# Mutating a minibinder against a chagasin domain from Malikia

The target was a proteinase inhibitor I42 chagasin domain-containing protein from Malikia, or possibly one domain of it: MPKTYTREQARIGVRAGEQFTVELESNPTTGYQWQPDFDPAALRLVGRDFSLARAAAGAAMAVGGGGIERFRFESLAAGTSRLSFAYQRAWEPGVRDQAQFEINAAG

The starting design was a helical minibinder of 92 residues: MSAAERALKALDDVFEAWRRFKSGGVSREDLKRALFELADALEAFQRENPEYDFGPFKAVVEKVHDDETLRKFMEAQYEAYQAIKRELESLQ

Structure prediction before any mutation:
């Protein structure tokens, strides 16, 4: 599995050609989704999926019972680029949340 | 009928209503009615299973007054509703 980054790990180091995954918390029923924005010369979105989350047995209620959106990317070129996400509804103006990552790809 | 069984039926009813809505076989209000029952069923399930936190959506659906917005809502929600179905099935 490619290495997974969360919004708290906003600096991502990879090699050109490597894949990585970003996971973002997402509510399953509200109509909000994360929308990625990135330079298509630097990154390719190779997949996205959603899974329901729940508190692990014996853990505090840390997850909150929501969901996880996962985005798999491939780094296409050496260099530094920005990967941004906006949490929004497709039919309403406005952004409810944002996350940003700096991608440093080695050649 | 358990809360999980109620929610599973509500999900199946939403999926059937969505299929028919896309083909013009049921109205916006028919699909909204199925969504309202799903909201009630998920709320009941959460009361018994507080480790789950399904975000509120009944008020969002109440404010939808056109077919295109309802399509966008369902397109945004479809994978999440399928994930909820799989989770509830695993509890059976």
């Amino acid at each position: 599995m490619p290495k997974t980054y969360t919004r708290e790990q906003a600096r991502i180091g990879v090699r050109a050609g490597e894949q990585f995954t970003v996971e973002l918390e997402s509510n399953p029923t509200t109509g909000y989704q994360w929308q990625p924005d990135f330079d298509p010369a630097a990154l390719r979105l190779v997949g996205r999926d959603f899974s329901l989350a729940r508190a692990a047995a014996g853990a505090a209620m840390a997850v909150g019972g929501g969901g996880i959106e996962r985005f798999r990317f491939e780094s296409l070129a050496a260099g530094t680029s920005r990967l941004s996400f906006a949490y929004q509804r497709a039919w309403e103006p406005g952004v409810r949340d944002q996350a940003q990552f700096e991608i440093n790809a080695a050649g | 009928m358990s809360a999980a069984e109620r929610a599973l039926k509500a999900l199946d009813d939403v999926f059937e209503a969505w299929r028919r809505f896309k083909s013009g076989g049921v109205s916006r209000e028919d699909l909204k009615r199925a969504l309202f029952e799903l909201a009630d069923a998920l709320e009941a399930f959460q009361r018994e299973n507080p480790e789950y936190d399904f975000g509120p959506f009944k008020a969002v659906v109440e404010k939808v007054h056109d077919d295109e917005t309802l399509r966008k809502f369902m397109e945004a929600q479809y994978e999440a509703y399928q994930a909820i179905k799989r989770e509830l099935e695993s509890l059976q």

The site was made of loops and adjoining strands. At its centre, the target loop from P28 to G31 offered backbone hydrogen bonds to binder Q77. To one side, target W91 lay against T69, K72 and F73 of the binder's fourth helix. To the other, target F50 and L52 formed a hydrophobic surface for the later turns of that helix, while the binder loop around Y52 reached target L52 and R54.

All structures and effects on binding described here were inferred by computation, and none was observed experimentally. Each mutant was made from, and compared with, the best design up to that point, called the reference.

## 1. P50V, K72H

The mutant carrying P50V and K72H ranked far lower than the starting design and could not be placed reliably on the target. Binder P50, in a loop, had made no lasting contact, whereas K72 had rested against target W91. Histidine may fit an indole less well than lysine's flexible chain does, though losing the proline could also have loosened the loop.

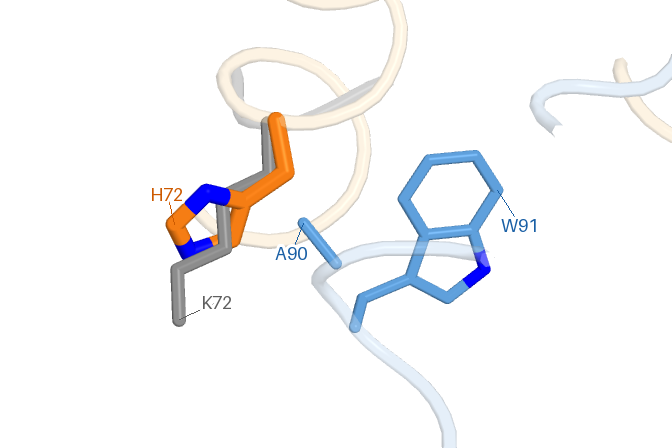
K72H is shown beside target A90 and W91, with the old side chain gray, the new one orange and the target residues blue. Each close-up shows one of several predicted models, with close polar atoms joined by dashes; the text counts only contacts that most of the models share.

## 2. Y52Q, D53N, T69Q

Together, Y52Q, D53N and T69Q were predicted to weaken binding greatly. Binder Y52 had covered target L52 and R54 and hydrogen-bonded to the arginine, while binder D53 and T69 had touched target G65 and W91, respectively. Losing the aromatic ring was a plausible cost, but no trustworthy complex emerged to show it.

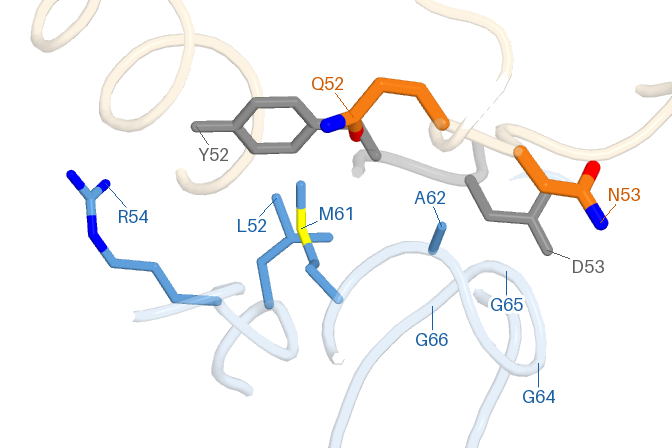
D53N and Y52Q are shown with target L52, R54, M61 and G65.

## 3. P50Y, K72E, E79V

With P50Y, K72E and E79V, the design was much less likely to bind, by the model, and its position became uncertain. Of the three binder residues, only K72 had made a firm contact, with target W91; E79 had merely grazed target F50. A carboxylate is a poor partner for an aromatic face, but positions 50 and 72 had again changed together, so their effects could not be separated.

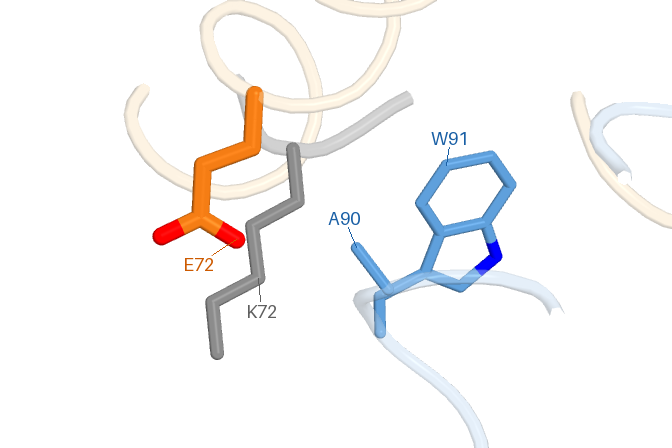
K72E is shown next to target A90 and W91.

## 4. Y52F, V60L, Q77N

The combination of Y52F, V60L and Q77N was inferior by the score, with no well-defined binding mode. Binder Q77 had hydrogen-bonded to the backbone of target P28, T29 and G31, and asparagine, one methylene shorter, may not have reached. The mutant also lost the hydroxyl of binder Y52 and added bulk where binder V60 had met target R89.

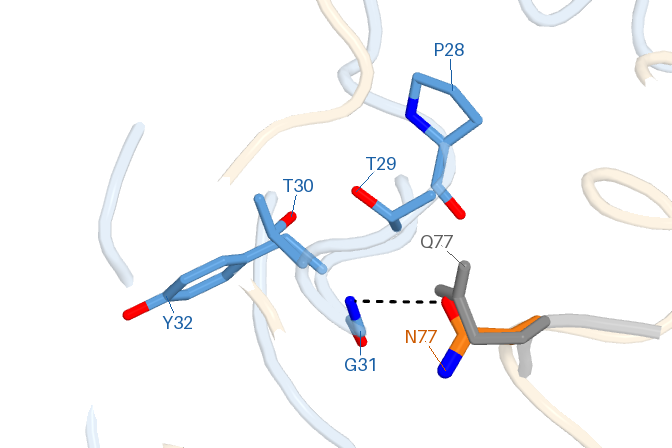
Q77N is shown against the target loop from P28 to Y32.

## 5. K72Y, A76Q

K72Y with A76Q gave a mutant predicted to bind far more weakly. On the fourth helix, K72 had lain against target W91, and A76 had sat close to target G31 and Q33. Two larger side chains might have crowded this face, although the complex was too uncertain to tell.

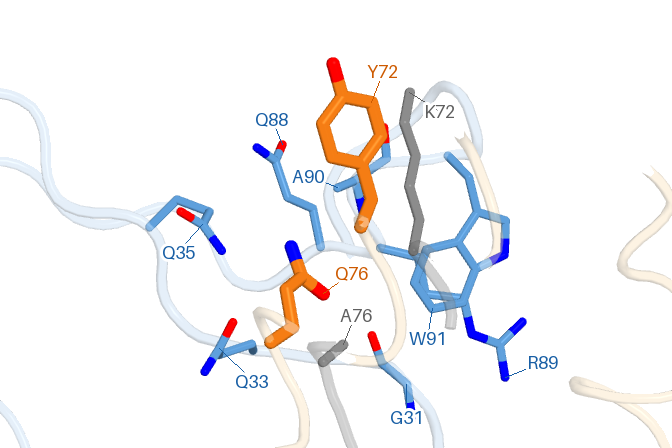
A76Q and K72Y are shown with target G31, Q33, R89 and W91.

## 6. D53E, E62R, Q77H

Introducing D53E, E62R and Q77H ranked the design lower and left its docking unresolved. Binder D53 had touched target G65, and E62 on the third helix had no regular partner. The likeliest suspect was Q77H, since a rigid imidazole would struggle to copy glutamine's hydrogen bonds to the target backbone. The starting design was still the reference.

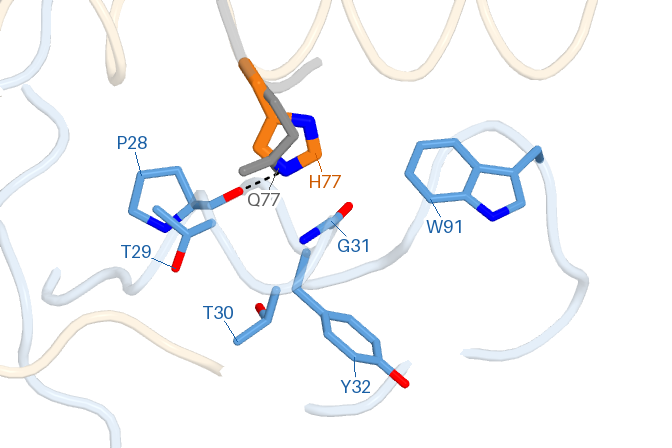
Q77H is shown with target P28 to Y32 and W91.

## 7. K63E, A76I, A80K

The mutant with K63E, A76I and A80K was predicted to bind far more tightly and became the reference. Binder A80 had simply rested on target P28 and F50. Lysine kept that packing and reached further, hydrogen-bonding to target S26 and the backbone of N27 and Y32, and forming a salt bridge with target E69. A hydrocarbon stem ending in a positive charge suited this spot, where nonpolar side chains bordered a cluster of oxygen atoms.

Binder I76 still lay on target G31 and Q33, though without alanine's backbone hydrogen bond to Q33. Binder Q77 lost its bond to target T29 and gained packing against G31, and position 63 stayed out of contact. The lysine was the most persuasive explanation, but it was not tested alone.

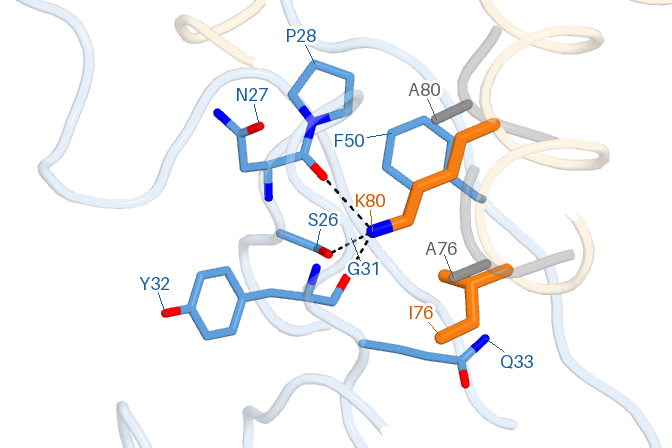
A80K and A76I are shown with target S26, N27, P28, G31, Y32, Q33 and F50.

## 8. D53S, K80R

D53S and K80R left predicted binding about unchanged, and neither was kept. Arginine reproduced the lysine's contacts, including the salt bridge to target E69, suggesting that either long cation would serve. Binder S53 touched target M61, as aspartate did in the reference. Elsewhere, binder P50 gained a backbone hydrogen bond with that methionine, and binder Q77 stopped packing against target G31.

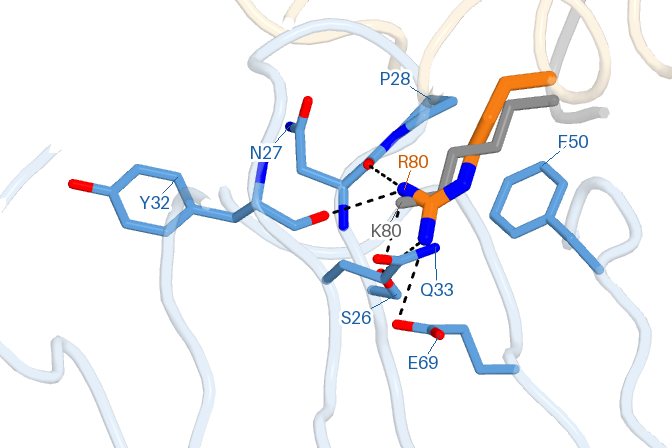
K80R is shown among target S26, N27, P28, Y32, F50 and E69.

## 9. F57L, K72R, K80L

Combining F57L, K72R and K80L made the design far inferior by the score. Leucine at 80 found nonpolar contact with target P28, T29 and F50 but supplied none of lysine's hydrogen bonds or its salt bridge. Binder L57 lost the phenylalanine's hold on target T29 and T30, and R72 met target A90 instead of W91. The binder shifted, its Y52 leaving target L52 and meeting V63. Losing the polar network probably mattered, alongside these other losses.

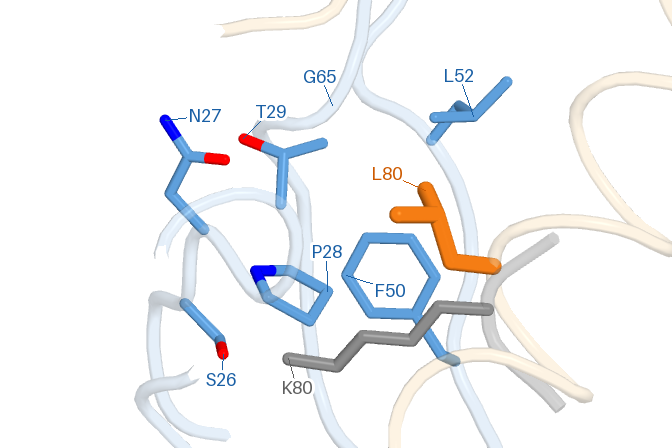
K80L is shown with target S26, N27, P28, T29 and F50.

## 10. D53H, A83M

The D53H and A83M mutant ranked far below the reference. Both larger residues gained contacts: binder H53 added target G65 to M61, and binder M83 added target S51 to F50. However, binder Y52 came off target L52, K80 lost its hydrogen bond to target S26, and Q77 lost its packing against target G31. The extra bulk may have unseated more valuable interactions.

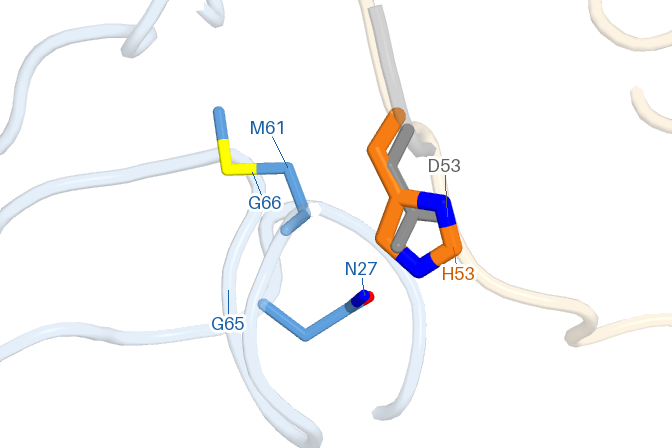
D53H is shown near target N27, M61, G65 and G66.

## 11. L42T, K80N

By the model, L42T with K80N was much less likely to bind. No dependable arrangement was found, but asparagine is neutral and presumably too short to replace lysine's links to target S26 and E69. Binder L42, on the second helix, had only brushed target T29, so any harm from threonine might have come through the binder's own fold.

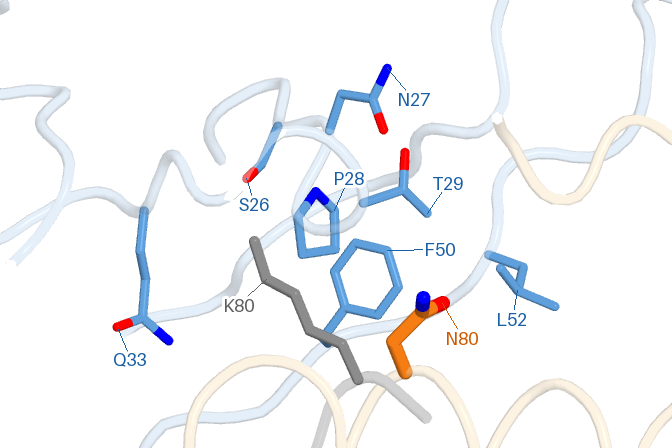
K80N is shown with target S26, N27, P28 and F50.

## 12. V26I, V64L

The pair V26I and V64L was predicted to strengthen binding, and both were carried into the new reference. Neither loop valine had made a persistent contact. Afterwards binder I26 still made none, and L64 just grazed target W91. The contacts did not explain the gain; better packing within the binder was one possibility.

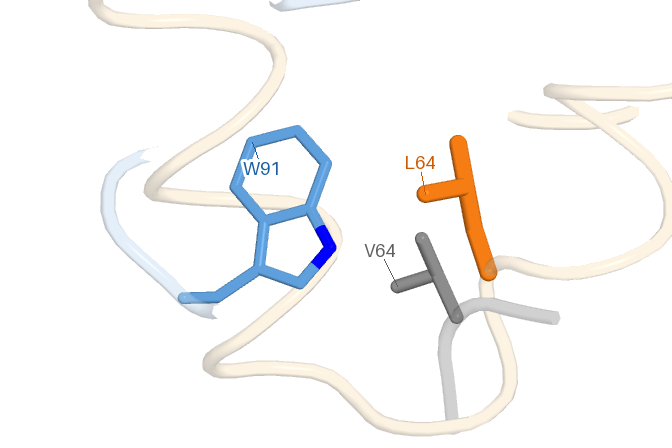
V64L is shown beside target W91.

## 13. L42I, E51D, P56A

With L42I, E51D and P56A, the design was predicted to bind more weakly. In the reference, binder E51 lay along target R54, formed a salt bridge with it and shared a backbone hydrogen bond with target A55. The shorter aspartate lost all of this and only skimmed target M61. Binder A56 made lighter contact with target T30 than proline had, and I42 had no steady partner.

Binder Y52 also left target L52 and R54, and binder F54 left target T29. New contacts elsewhere, including binder L64 against target W91, apparently did not compensate for the loosened loop.

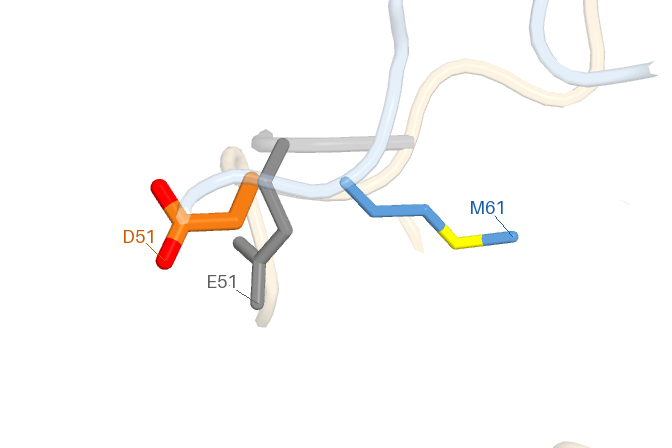
E51D is shown near target M61, with the old binder superimposed on the new pose.

## 14. E79V, I84A, E87P

A large drop in rank followed E79V, I84A and E87P, and the mutant had no convincing placement. Binder I84 and E87 had both pressed against target L52, while E79 lay lightly along target R48 to F50. Alanine would cover less of the leucine, and proline could disturb the end of the fourth helix, so several causes were plausible.

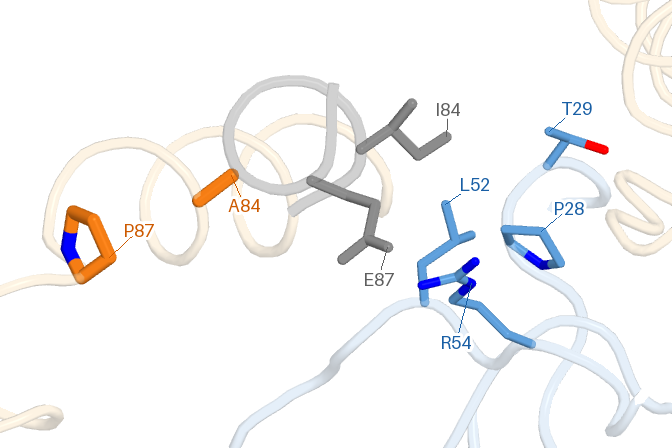
I84A and E87P are shown with target P28, T29, L52 and R54, the mutant overlaid on the earlier design's pose.

## 15. I76E, E79V

The mutant bearing I76E and E79V was less likely to bind, by the model. Binder E76 kept contact with target Q33 but not G31, and V79 lost glutamate's faint contacts with target R48, D49 and F50. Binder F54 also came away from target T29. A partly buried charge at 76 may have been costly, as may valine's poor helix propensity at 79.

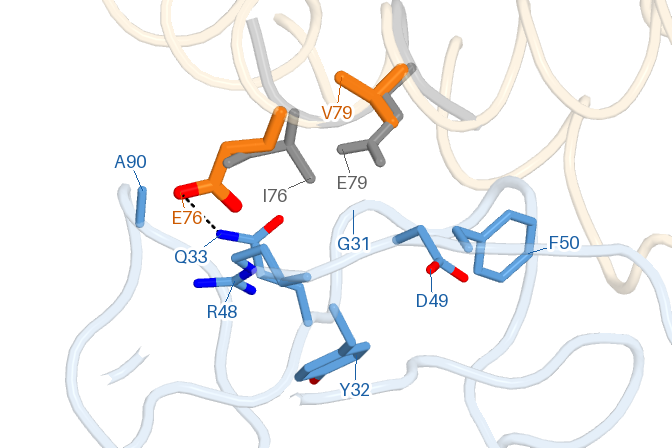
I76E and E79V are shown with target G31, Q33, R48, D49 and F50.

## 16. I76P, E79D

I76P with E79D ranked about level with the reference, which was retained. Binder P76 touched target Q33 but not G31, D79 made no lasting contact, and K72 gained one with target A90. Positions 76 and 79 had given up the same contacts in the previous mutant, so those contacts seemed dispensable. Proline's tolerance within a helix was surprising, and the contacts did not account for it.

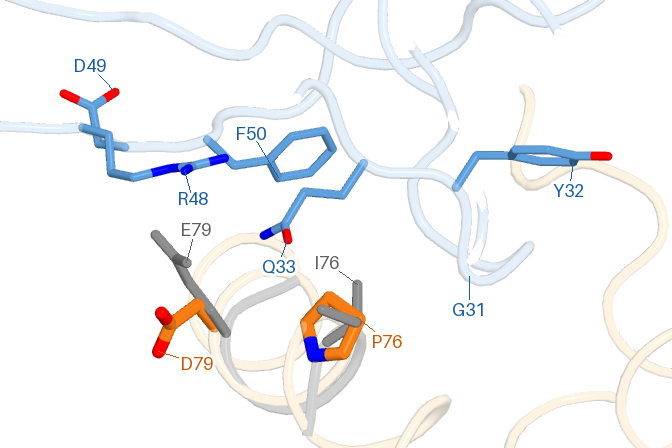
I76P and E79D are shown with target G31 to Q33 and R48 to F50.

## 17. D53S, Y81F

The D53S and Y81F mutant was superior by the score and became the reference. Binder S53 exchanged aspartate's packing against target M61 for glancing contacts with target P28, G65 and G66. Binder F81, like the tyrosine, only brushed target P28 and T29, and K72 picked up target A90. These small changes offered no clear explanation. D53S had been neutral alongside K80R, which hinted at a role for Y81F, but the backgrounds differed and neither mutation was isolated.

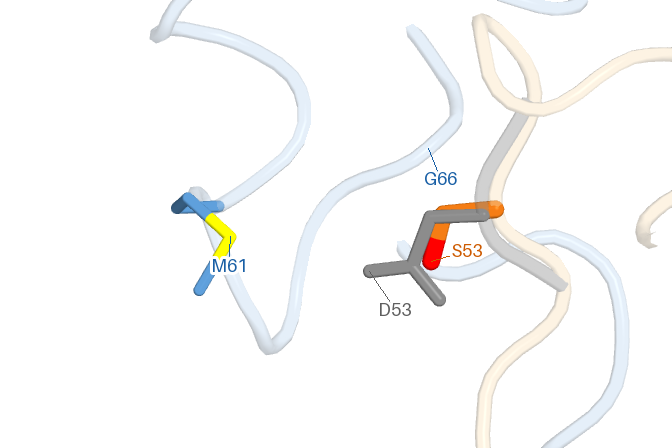
D53S is shown near target M61 and G66.

## The final design and what the target favored

The best design came from mutant 17: MSAAERALKALDDVFEAWRRFKSGGISREDLKRALFELADALEAFQRENPEYSFGPFKAVVEELHDDETLRKFMEIQYEKFQAIKRELESLQ

It carried V26I, D53S, K63E, V64L, A76I, A80K and Y81F, ranked far higher than the start and had a confidently predicted interface.

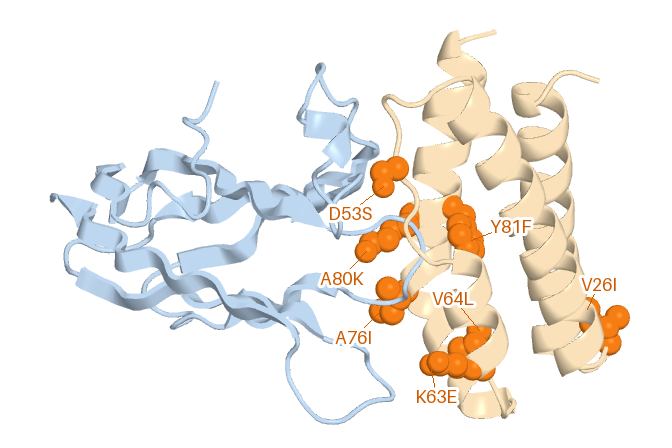
The whole final complex is shown with the target pale blue, the binder pale orange and the side chains that differ from the start as orange spheres.

The predictions favored a helix laid across the target's P28 to Y32 loop, with two polar anchors. Binder position 80 was best served by a long cation, lysine or arginine, able to pass target P28 and F50 and reach S26, E69 and the loop backbone. Position 77 favored glutamine, hydrogen-bonded to the same loop. Mutants with leucine or asparagine at 80, or asparagine or histidine at 77, all ranked lower, though each carried other mutations.

Around these anchors, the predictions favored keeping binder T69, K72 and F73 against target W91, F54 and F57 against target T29, a small A83 against target F50, and I84 and E87 against target L52. In the binder loop, they favored glutamate at 51 beside target R54 and tyrosine at 52 on target L52. Position 76 accepted nonpolar isoleucine or proline. With the same caution about combined mutations, the changes to avoid were added bulk at 53 and 83, glutamate or glutamine at 76, valine at 79, and anything that drew binder Y52 off the target or stripped position 80 of its polar partners.